# Editing a minibinder against a LysR substrate binding domain

The target is a bacterial LysR substrate binding domain-containing protein.

Target sequence: MALRYGSSTDANIYGLKICNVPRFVCATQEYIDKHGEPLHPHDLPCHNGLVYQLSDIIHDVWEFSKDGMDFKIKVSENRASNDGDLVRRWCVAGQGIASKSGLDMPNELLNDRVVRLLPDFELKPTELWFIFPSRQSITPVAQLLRDMLRKKTAEVLHSLIEKGLVDKSVLL

Starting binder sequence: MSKEEQERVLQQILDESKEEFKPPVLEWLNVLRRAVPVLQIESPEELLEMGRMIYKQLVADYKAKQ

Structure prediction before any mutation:
Amino acid sequence: MALRYGSSTDANIYGLKICNVPRFVCATQEYIDKHGEPLHPHDLPCHNGLVYQLSDIIHDVWEFSKDGMDFKIKVSENRASNDGDLVRRWCVAGQGIASKSGLDMPNELLNDRVVRLLPDFELKPTELWFIFPSRQSITPVAQLLRDMLRKKTAEVLHSLIEKGLVDKSVLL
Amino acid sequence: MSKEEQERVLQQILDESKEEFKPPVLEWLNVLRRAVPVLQIESPEELLEMGRMIYKQLVADYKAKQ
Repeated sequence: MALRYGSSTDANIYGLKICNVPRFVCATQEYIDKHGEPLHPHDLPCHNGLVYQLSDIIHDVWEFSKDGMDFKIKVSENRASNDGDLVRRWCVAGQGIASKSGLDMPNELLNDRVVRLLPDFELKPTELWFIFPSRQSITPVAQLLRDMLRKKTAEVLHSLIEKGLVDKSVLL
Repeated sequence: MSKEEQERVLQQILDESKEEFKPPVLEWLNVLRRAVPVLQIESPEELLEMGRMIYKQLVADYKAKQ
């Protein structure tokens, strides 16, 4: 059993949904002051991309929407890692622009160490799931841990909503 | 919380568990370990409380199957 990001359509195995997860394109103000602020997703290929890579799969295509229109942008990867915490640390160090979950660096967003970019465009949100190999493994202890995880993630999401980074609809 | 503190807390929960429950307790503690950095669990006390609640529920689930 594991915690996994994924849409409900990707969860063909047994799962308990924890929460909806907003995603952000982020950088430090220092990076933006030096390299300029992107004003449209099409500007992103001109910037230093900080991307996640799992095995041979590079997650360098970022999907945005605005007013019912979709944008798939292949960013220019300057750095790639299979360690999401390293991608976060690169972003916080001002090395480029990253696409991250709102649960991955909430404190850095809340204290303005990093800023959300392209606020008028929605990066495709995801979901956090608790997944199991069988329905029989979804026991009362699994449901207890689900409730604990839901409480903690809700606290983070409420802080992001209060900061104005996330719409309250994420809680639905 | 440092990674060393986190592992001491998780080991304490495992040591407090009865021998017959240590394998399933360890499985659940591994899930909790993976949750710590994502969920910003910052205090050893919070982690210890969560682990103890998991243990109690796991024992209760086992007894309910008897």

All structures and effects on binding described here are computed predictions, not laboratory measurements.

## Round 1: A35R

What does A35R, in a loop of the binder, do to the starting design?

Prediction: The variant is a poorer predicted binder. Alanine only grazes target L3 and L149, while arginine rests against L3 and hydrogen-bonds to its backbone. The cost of placing a long, charged side chain beside these leucines may outweigh the new bond. The starting design remains the current lead.

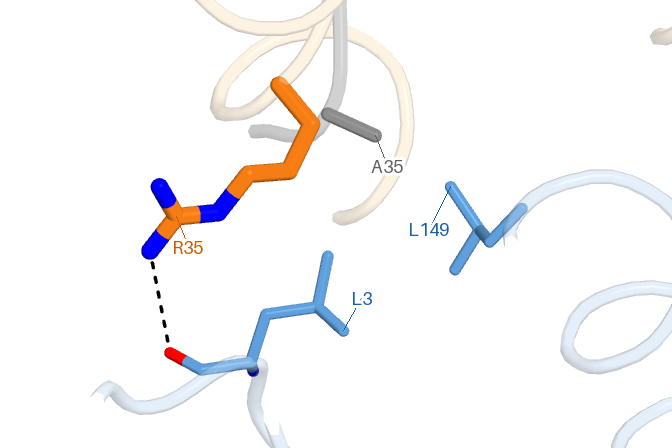
A35R beside target L3 and L149, with the old side chain gray, the new one orange and target residues blue. In every panel, a dashed line is a polar contact in that particular model; a bond that most other predictions lack is treated as absent in the text.

## Round 2: L58V

How does the binder respond to L58V, a shorter side chain in helix 4?

Prediction: The edit is predicted to be tolerated. Leucine lies against target V141 and valine scarcely reaches it, so close contact here seems dispensable. The current lead keeps leucine.

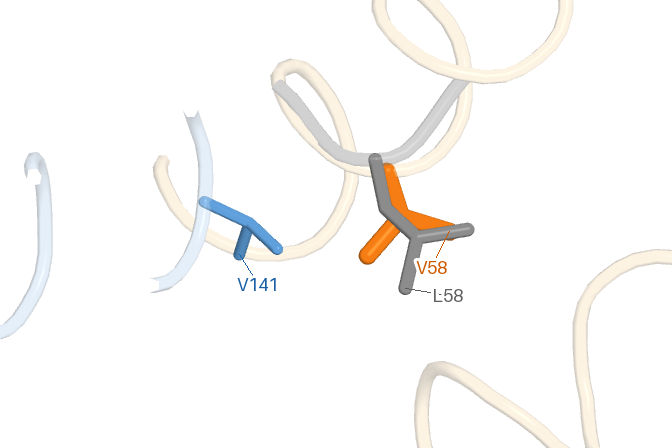
L58V next to target V141.

## Round 3: D61A

What follows from D61A in binder helix 4?

Prediction: The modelled interface deteriorates, and the edit is dropped. Aspartate touches target P140 and hydrogen-bonds to the backbone of target V141. Alanine has no lasting contact, and binder Q57 also loses P140. In this design, the carboxylate probably helps position the end of helix 4.

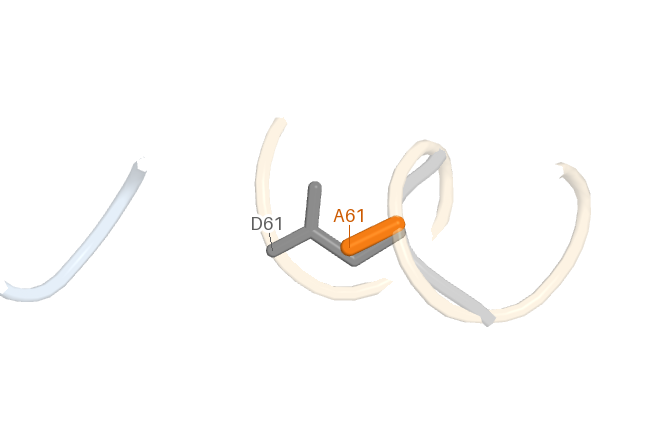
D61A, with the previous binder overlaid on the new pose.

## Round 4: L32H/D61A

What happens with L32H/D61A, which alters binder helices 2 and 4?

Prediction: The pair is predicted to be severely damaging and is discarded. The binder can no longer be placed reliably on the target. D61A alone does less harm, which implicates L32H in the extra loss. Binder L32 has no consistent target contact in the current lead, so polar histidine may instead disturb the binder's own packing.

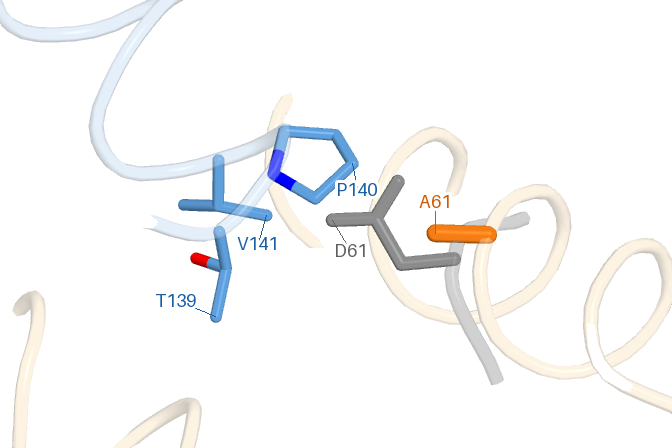
The D61A edit with target T139, P140 and V141.

## Round 5: E46L

How does E46L, in binder helix 4, affect predicted binding?

Prediction: It is expected to reduce affinity. Glutamate forms a salt bridge with target K152, whereas leucine finds no stable partner. Losing that charge pair is the likely cost, and the current lead retains E46.

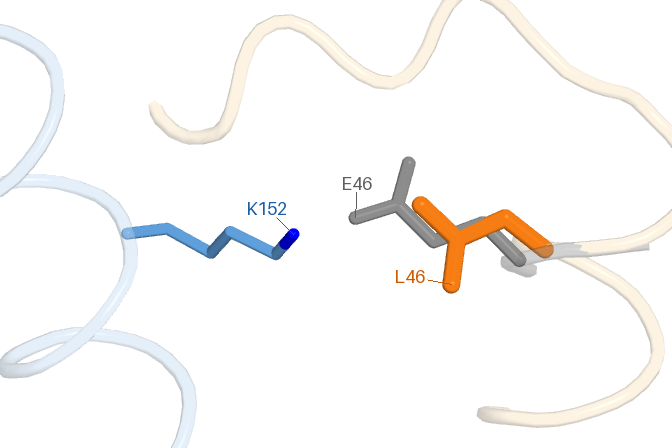
E46L alongside target K152.

## Round 6: D61V

What is the effect of D61V, a branched hydrophobic residue in binder helix 4?

Prediction: The modelled interface deteriorates sharply. Valine still meets target P140, but its side chain cannot hydrogen-bond to the backbone of target V141, and binder Q57 again loses P140. Valine's low helix propensity might explain why it fares worse than alanine. Aspartate stays.

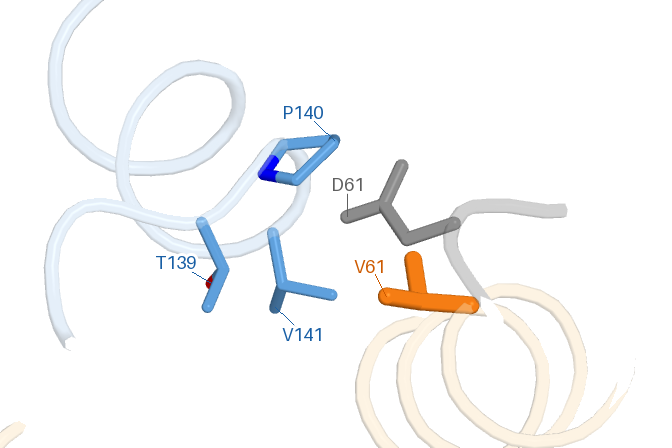
D61V near target T139, P140 and V141.

## Round 7: V31I

What does the extra carbon of V31I do in binder helix 2?

Prediction: Expected affinity is essentially unchanged. Both residues sit against target M1, F130 and L145, so this hydrophobic patch appears to accept the added bulk without rewarding it. The current lead keeps valine.

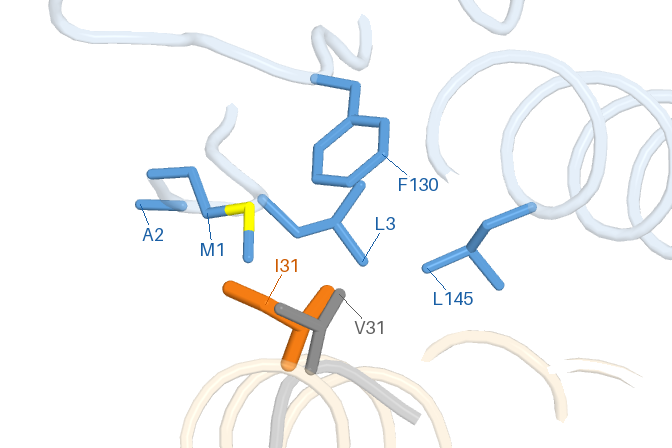
V31I among target M1, A2, L3, F130 and L145.

## Round 8: W28D/D61N

How does the design fare with W28D/D61N, in binder helices 2 and 4?

Prediction: It becomes a far poorer predicted binder, with no dependable pose, and neither edit is kept. In the current lead, W28 spans target M1, F130, V141, A142 and L145, a nonpolar surface ill suited to a small, charged aspartate. D61N may also alter the hydrogen bond to target V141, so the blame cannot be assigned to either edit.

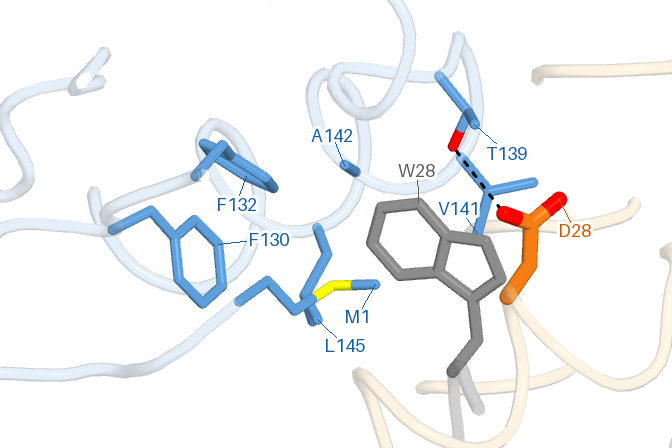
The W28D edit with target residues including M1, F130, V141, A142 and L145.

## Round 9: L39Q

What comes of L39Q in binder helix 3?

Prediction: The edit is expected to reduce affinity greatly. Leucine leans on target L149 and K152, while the glutamine variant has no convincing placement. A polar amide is probably a poor substitute against a leucine and the hydrocarbon stem of a lysine. The current lead is unchanged.

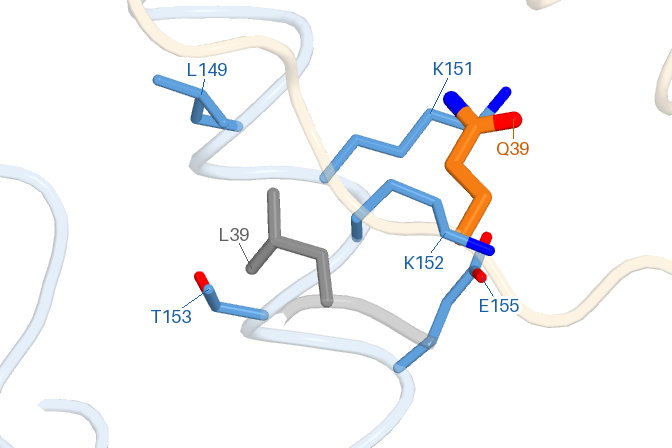
L39Q overlaid on the earlier pose, near target L149, K152 and T153.

## Round 10: P37F/D61E

What happens with P37F/D61E, in binder helices 3 and 4?

Prediction: The modelled interface improves, and this variant becomes the current lead. Proline has no regular target partner, but phenylalanine reaches target D85. The longer glutamate preserves the contact with target P140 and the backbone hydrogen bond to V141, and now also nestles against V141.

Elsewhere, binder R34 gains target L3, binder V38 gains target L128, and binder L39 shifts from target L149 to T153. Replacing a rigid proline may let helix 3 settle differently, but neither edit is tested alone, so the gain belongs to the pair.

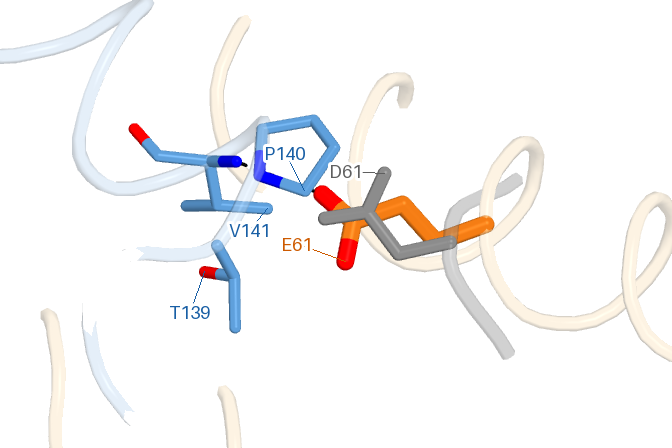
The D61E edit beside target T139, P140 and V141.

## Round 11: A35L

How does the binder's loop respond to A35L?

Prediction: The edit is predicted to be damaging and is set aside. Leucine makes firmer contact with target L3 than alanine does, and binder V38 and L39 pick up target L3 and L149, respectively. However, binder W28 and V31 both lose target F130, and V31 also loses target L145. Together with A35R, this suggests that the loop needs a small residue here.

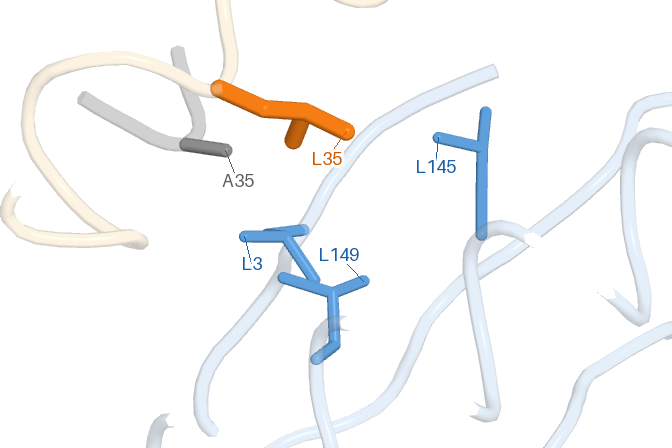
A35L with target L3, L145 and L149.

## Round 12: I54W

What does I54W, a large aromatic residue in binder helix 4, bring?

Prediction: The result is a much poorer predicted binder. Isoleucine contacts target M148, whereas tryptophan lies on target V141 and L145. Binder Q40 gains a hydrogen bond to the backbone of target D104, but binder M53 and Q57 lose target L144 and P140, respectively. The bulky ring may shift helix 4 out of place. Isoleucine stays.

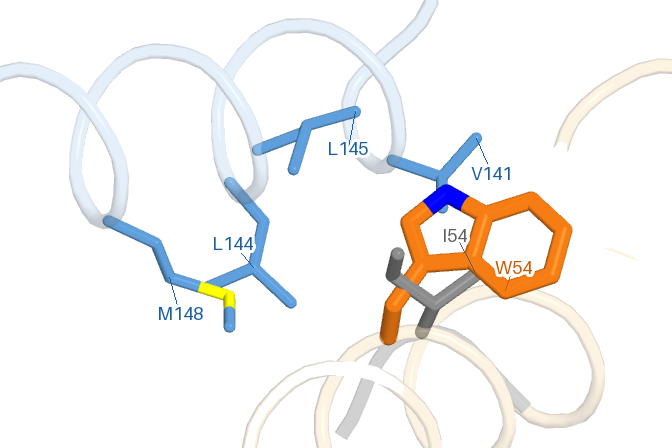
I54W among target V141, L144, L145 and M148.

## Round 13: W28Y

What follows when W28Y exchanges one aromatic residue for another in binder helix 2?

Prediction: The edit is expected to enhance affinity and joins the current lead. Tyrosine gives up target F130, keeps M1, V141, A142 and L145, and hydrogen-bonds to the backbone of A142. Binder I54 gains target L145, while binder Q57 loses target P140. The benefit plausibly comes from a ring that covers the nonpolar patch while offering a hydroxyl to the backbone.

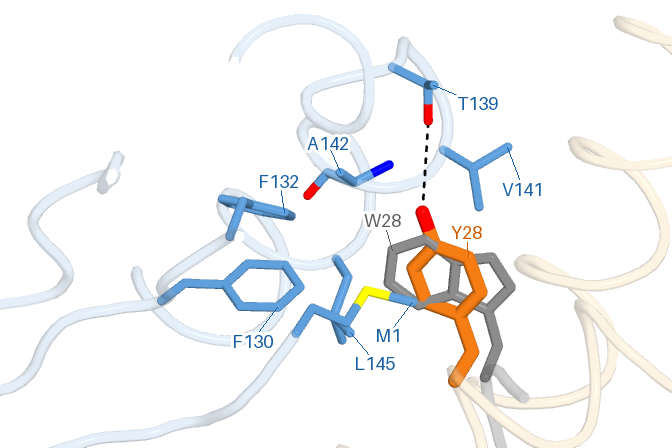
W28Y with target residues including M1, F130, V141, A142 and L145.

## Round 14: Y28K

How does Y28K fare at the same binder position?

Prediction: The modelled interface deteriorates badly, so tyrosine stays. Lysine still touches target M1, V141 and L145, but loses both the packing and the hydrogen bond at A142. Binder E46 also ends up near the similarly charged target E155. A flexible, charged chain seems unable to replace an aromatic ring on this surface.

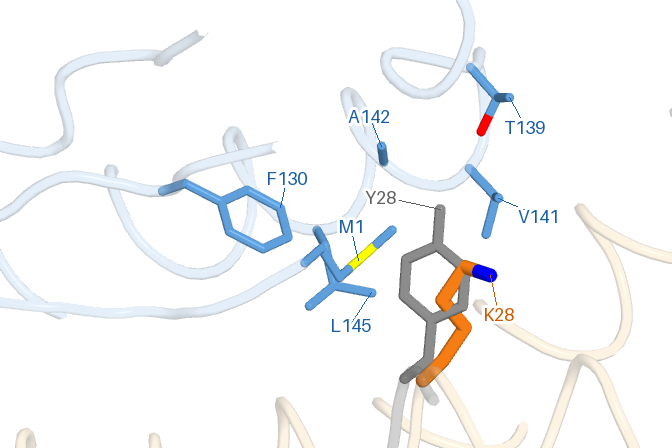
Y28K near target M1, V141, A142 and L145.

## Round 15: E61L

What is the effect of E61L in binder helix 4?

Prediction: It is predicted to be tolerated, though it is not adopted. Leucine keeps target P140 but loses the contact and backbone hydrogen bond with target V141. That bond is therefore not always needed, despite the results for D61A and D61V. Leucine may suit the site better than those smaller residues, or the current lead may depend less on this position.

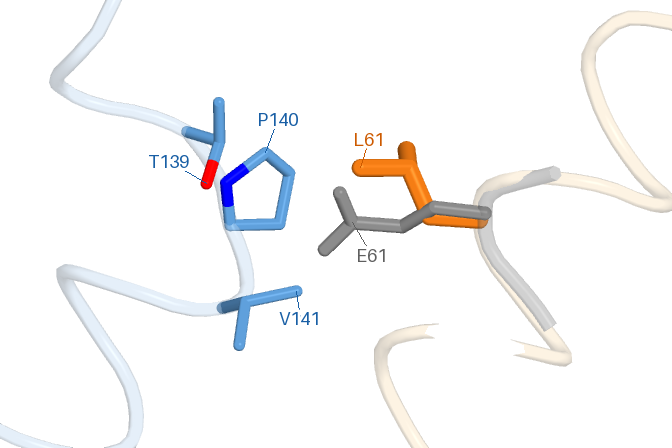
E61L beside target T139, P140 and V141.

## Round 16: M53E

What happens when M53E adds a charge to binder helix 4?

Prediction: The modelled interface is about as good as before. Methionine touches target L144 and M148, while glutamate retains only M148, suggesting that the L144 contact contributes little here. The current lead keeps methionine.

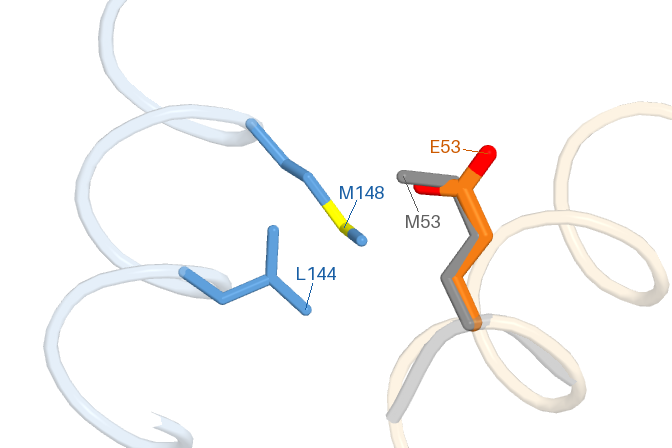
M53E next to target L144 and M148.

## Round 17: E27K/M53E

What about E27K/M53E, which also reverses a charge in binder helix 2?

Prediction: Expected affinity again hardly moves. Binder residue 27 only brushes target M1 with either charge, and binder E53 again keeps target M148 without L144. Since M53E alone is neutral, the charge at position 27 appears unimportant. Neither edit is carried forward.

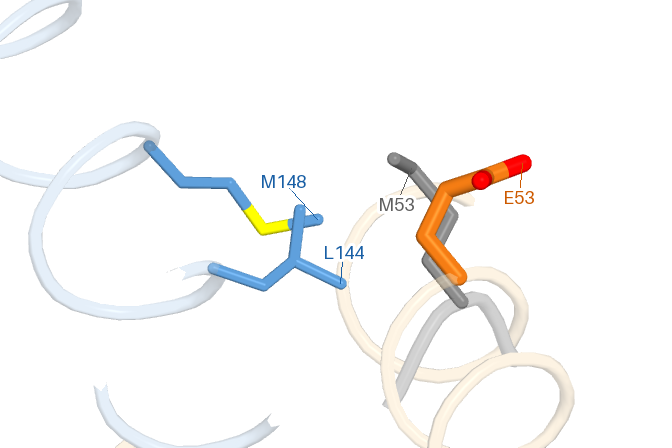
The M53E edit of this pair, with target L144 and M148.

## Round 18: V36D

How does V36D, in binder helix 3, affect the design?

Prediction: The edit is predicted to be advantageous and enters the current lead. Valine makes no persistent target contact, and aspartate sits near target D83, a like-charge pairing that does not explain the gain.

The benefit may be indirect. Binder K3 forms a salt bridge with target D83, and binder V31 and A35 gain target A2 and L3, respectively. Meanwhile, binder V31 leaves target F130 and L145, and binder R34 leaves target L3.

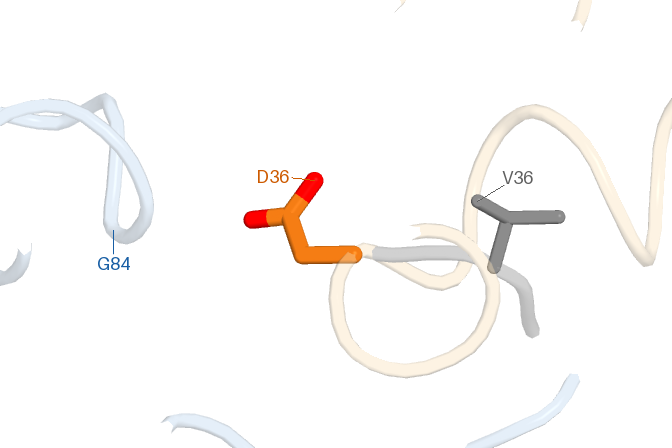
V36D near target G84, with the previous binder overlaid on the new pose.

## Round 19: F37L/E42L

What comes of F37L/E42L, in binder helix 3 and the following loop?

Prediction: The variant is a comparable predicted binder and is not adopted. Binder F37 by now rests on target L3, L103 and L128, of which leucine keeps only L128. Binder residue 42 touches target K152 either way.

The salt bridge from binder K3 to target D83 disappears, as does a hydrogen bond from binder Q40 to target D85. New packing may compensate, as binder V31, E46 and M50 meet target F130, K152 and L149, respectively.

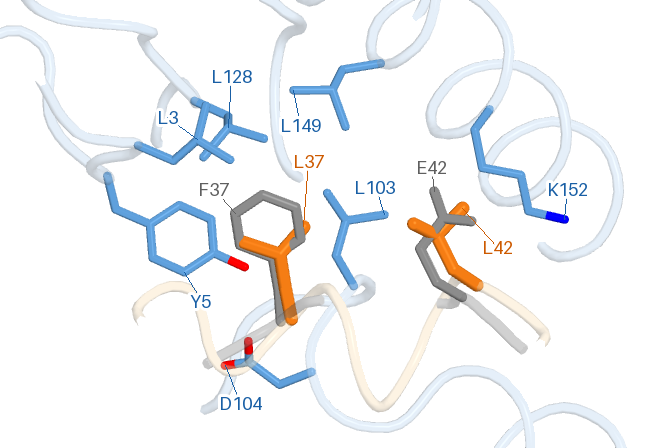
F37L/E42L with target residues including L3, L103, L128 and K152.

## The resulting design

The best design overall carries W28Y/V36D/P37F/D61E. It is a far better predicted binder than the start, and its interface is modelled with confidence.

Final binder sequence: MSKEEQERVLQQILDESKEEFKPPVLEYLNVLRRADFVLQIESPEELLEMGRMIYKQLVAEYKAKQ

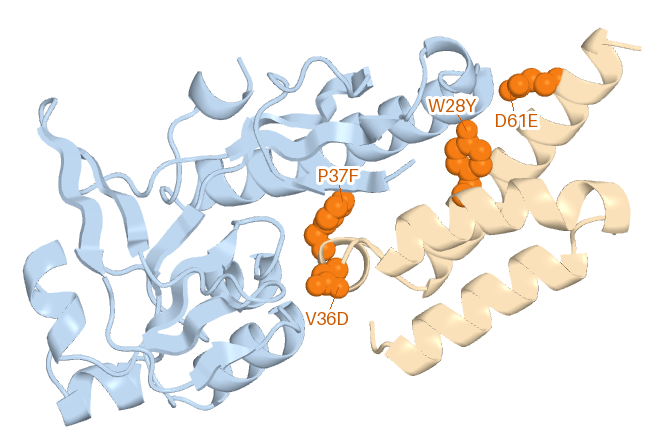
The whole final complex, with the target pale blue, the binder pale orange and side chains that differ from the start as orange spheres.

## What this target wants from a binder

The predictions favor an aromatic residue at binder position 28, covering target M1, V141, A142 and L145. Tyrosine does best among those tried, and in the final model it hydrogen-bonds to target T139 and the A142 backbone. Binder V31, L32 and M50 extend the nonpolar contact.

Around helix 3, they favor a small alanine at binder position 35, aspartate at 36 and leucine over glutamine at 39. Binder F37 covers target L3, L103 and L128, although its benefit is seen only together with D61E.

The favored design also pairs charges, with binder E46 facing target K152 and binder K3 facing target D83. An acidic residue at binder position 61 bonds to the backbone of target V141, though leucine is tolerated there in a later design. Binder positions 27, 31, 53 and 58 accept the substitutions tried.

The predictions argue against a charge at binder position 28, bulky residues at 35, tryptophan at 54, and alanine or valine at 61. They also disfavor losing the E46 salt bridge and placing a polar residue at 39 or, probably, at 32.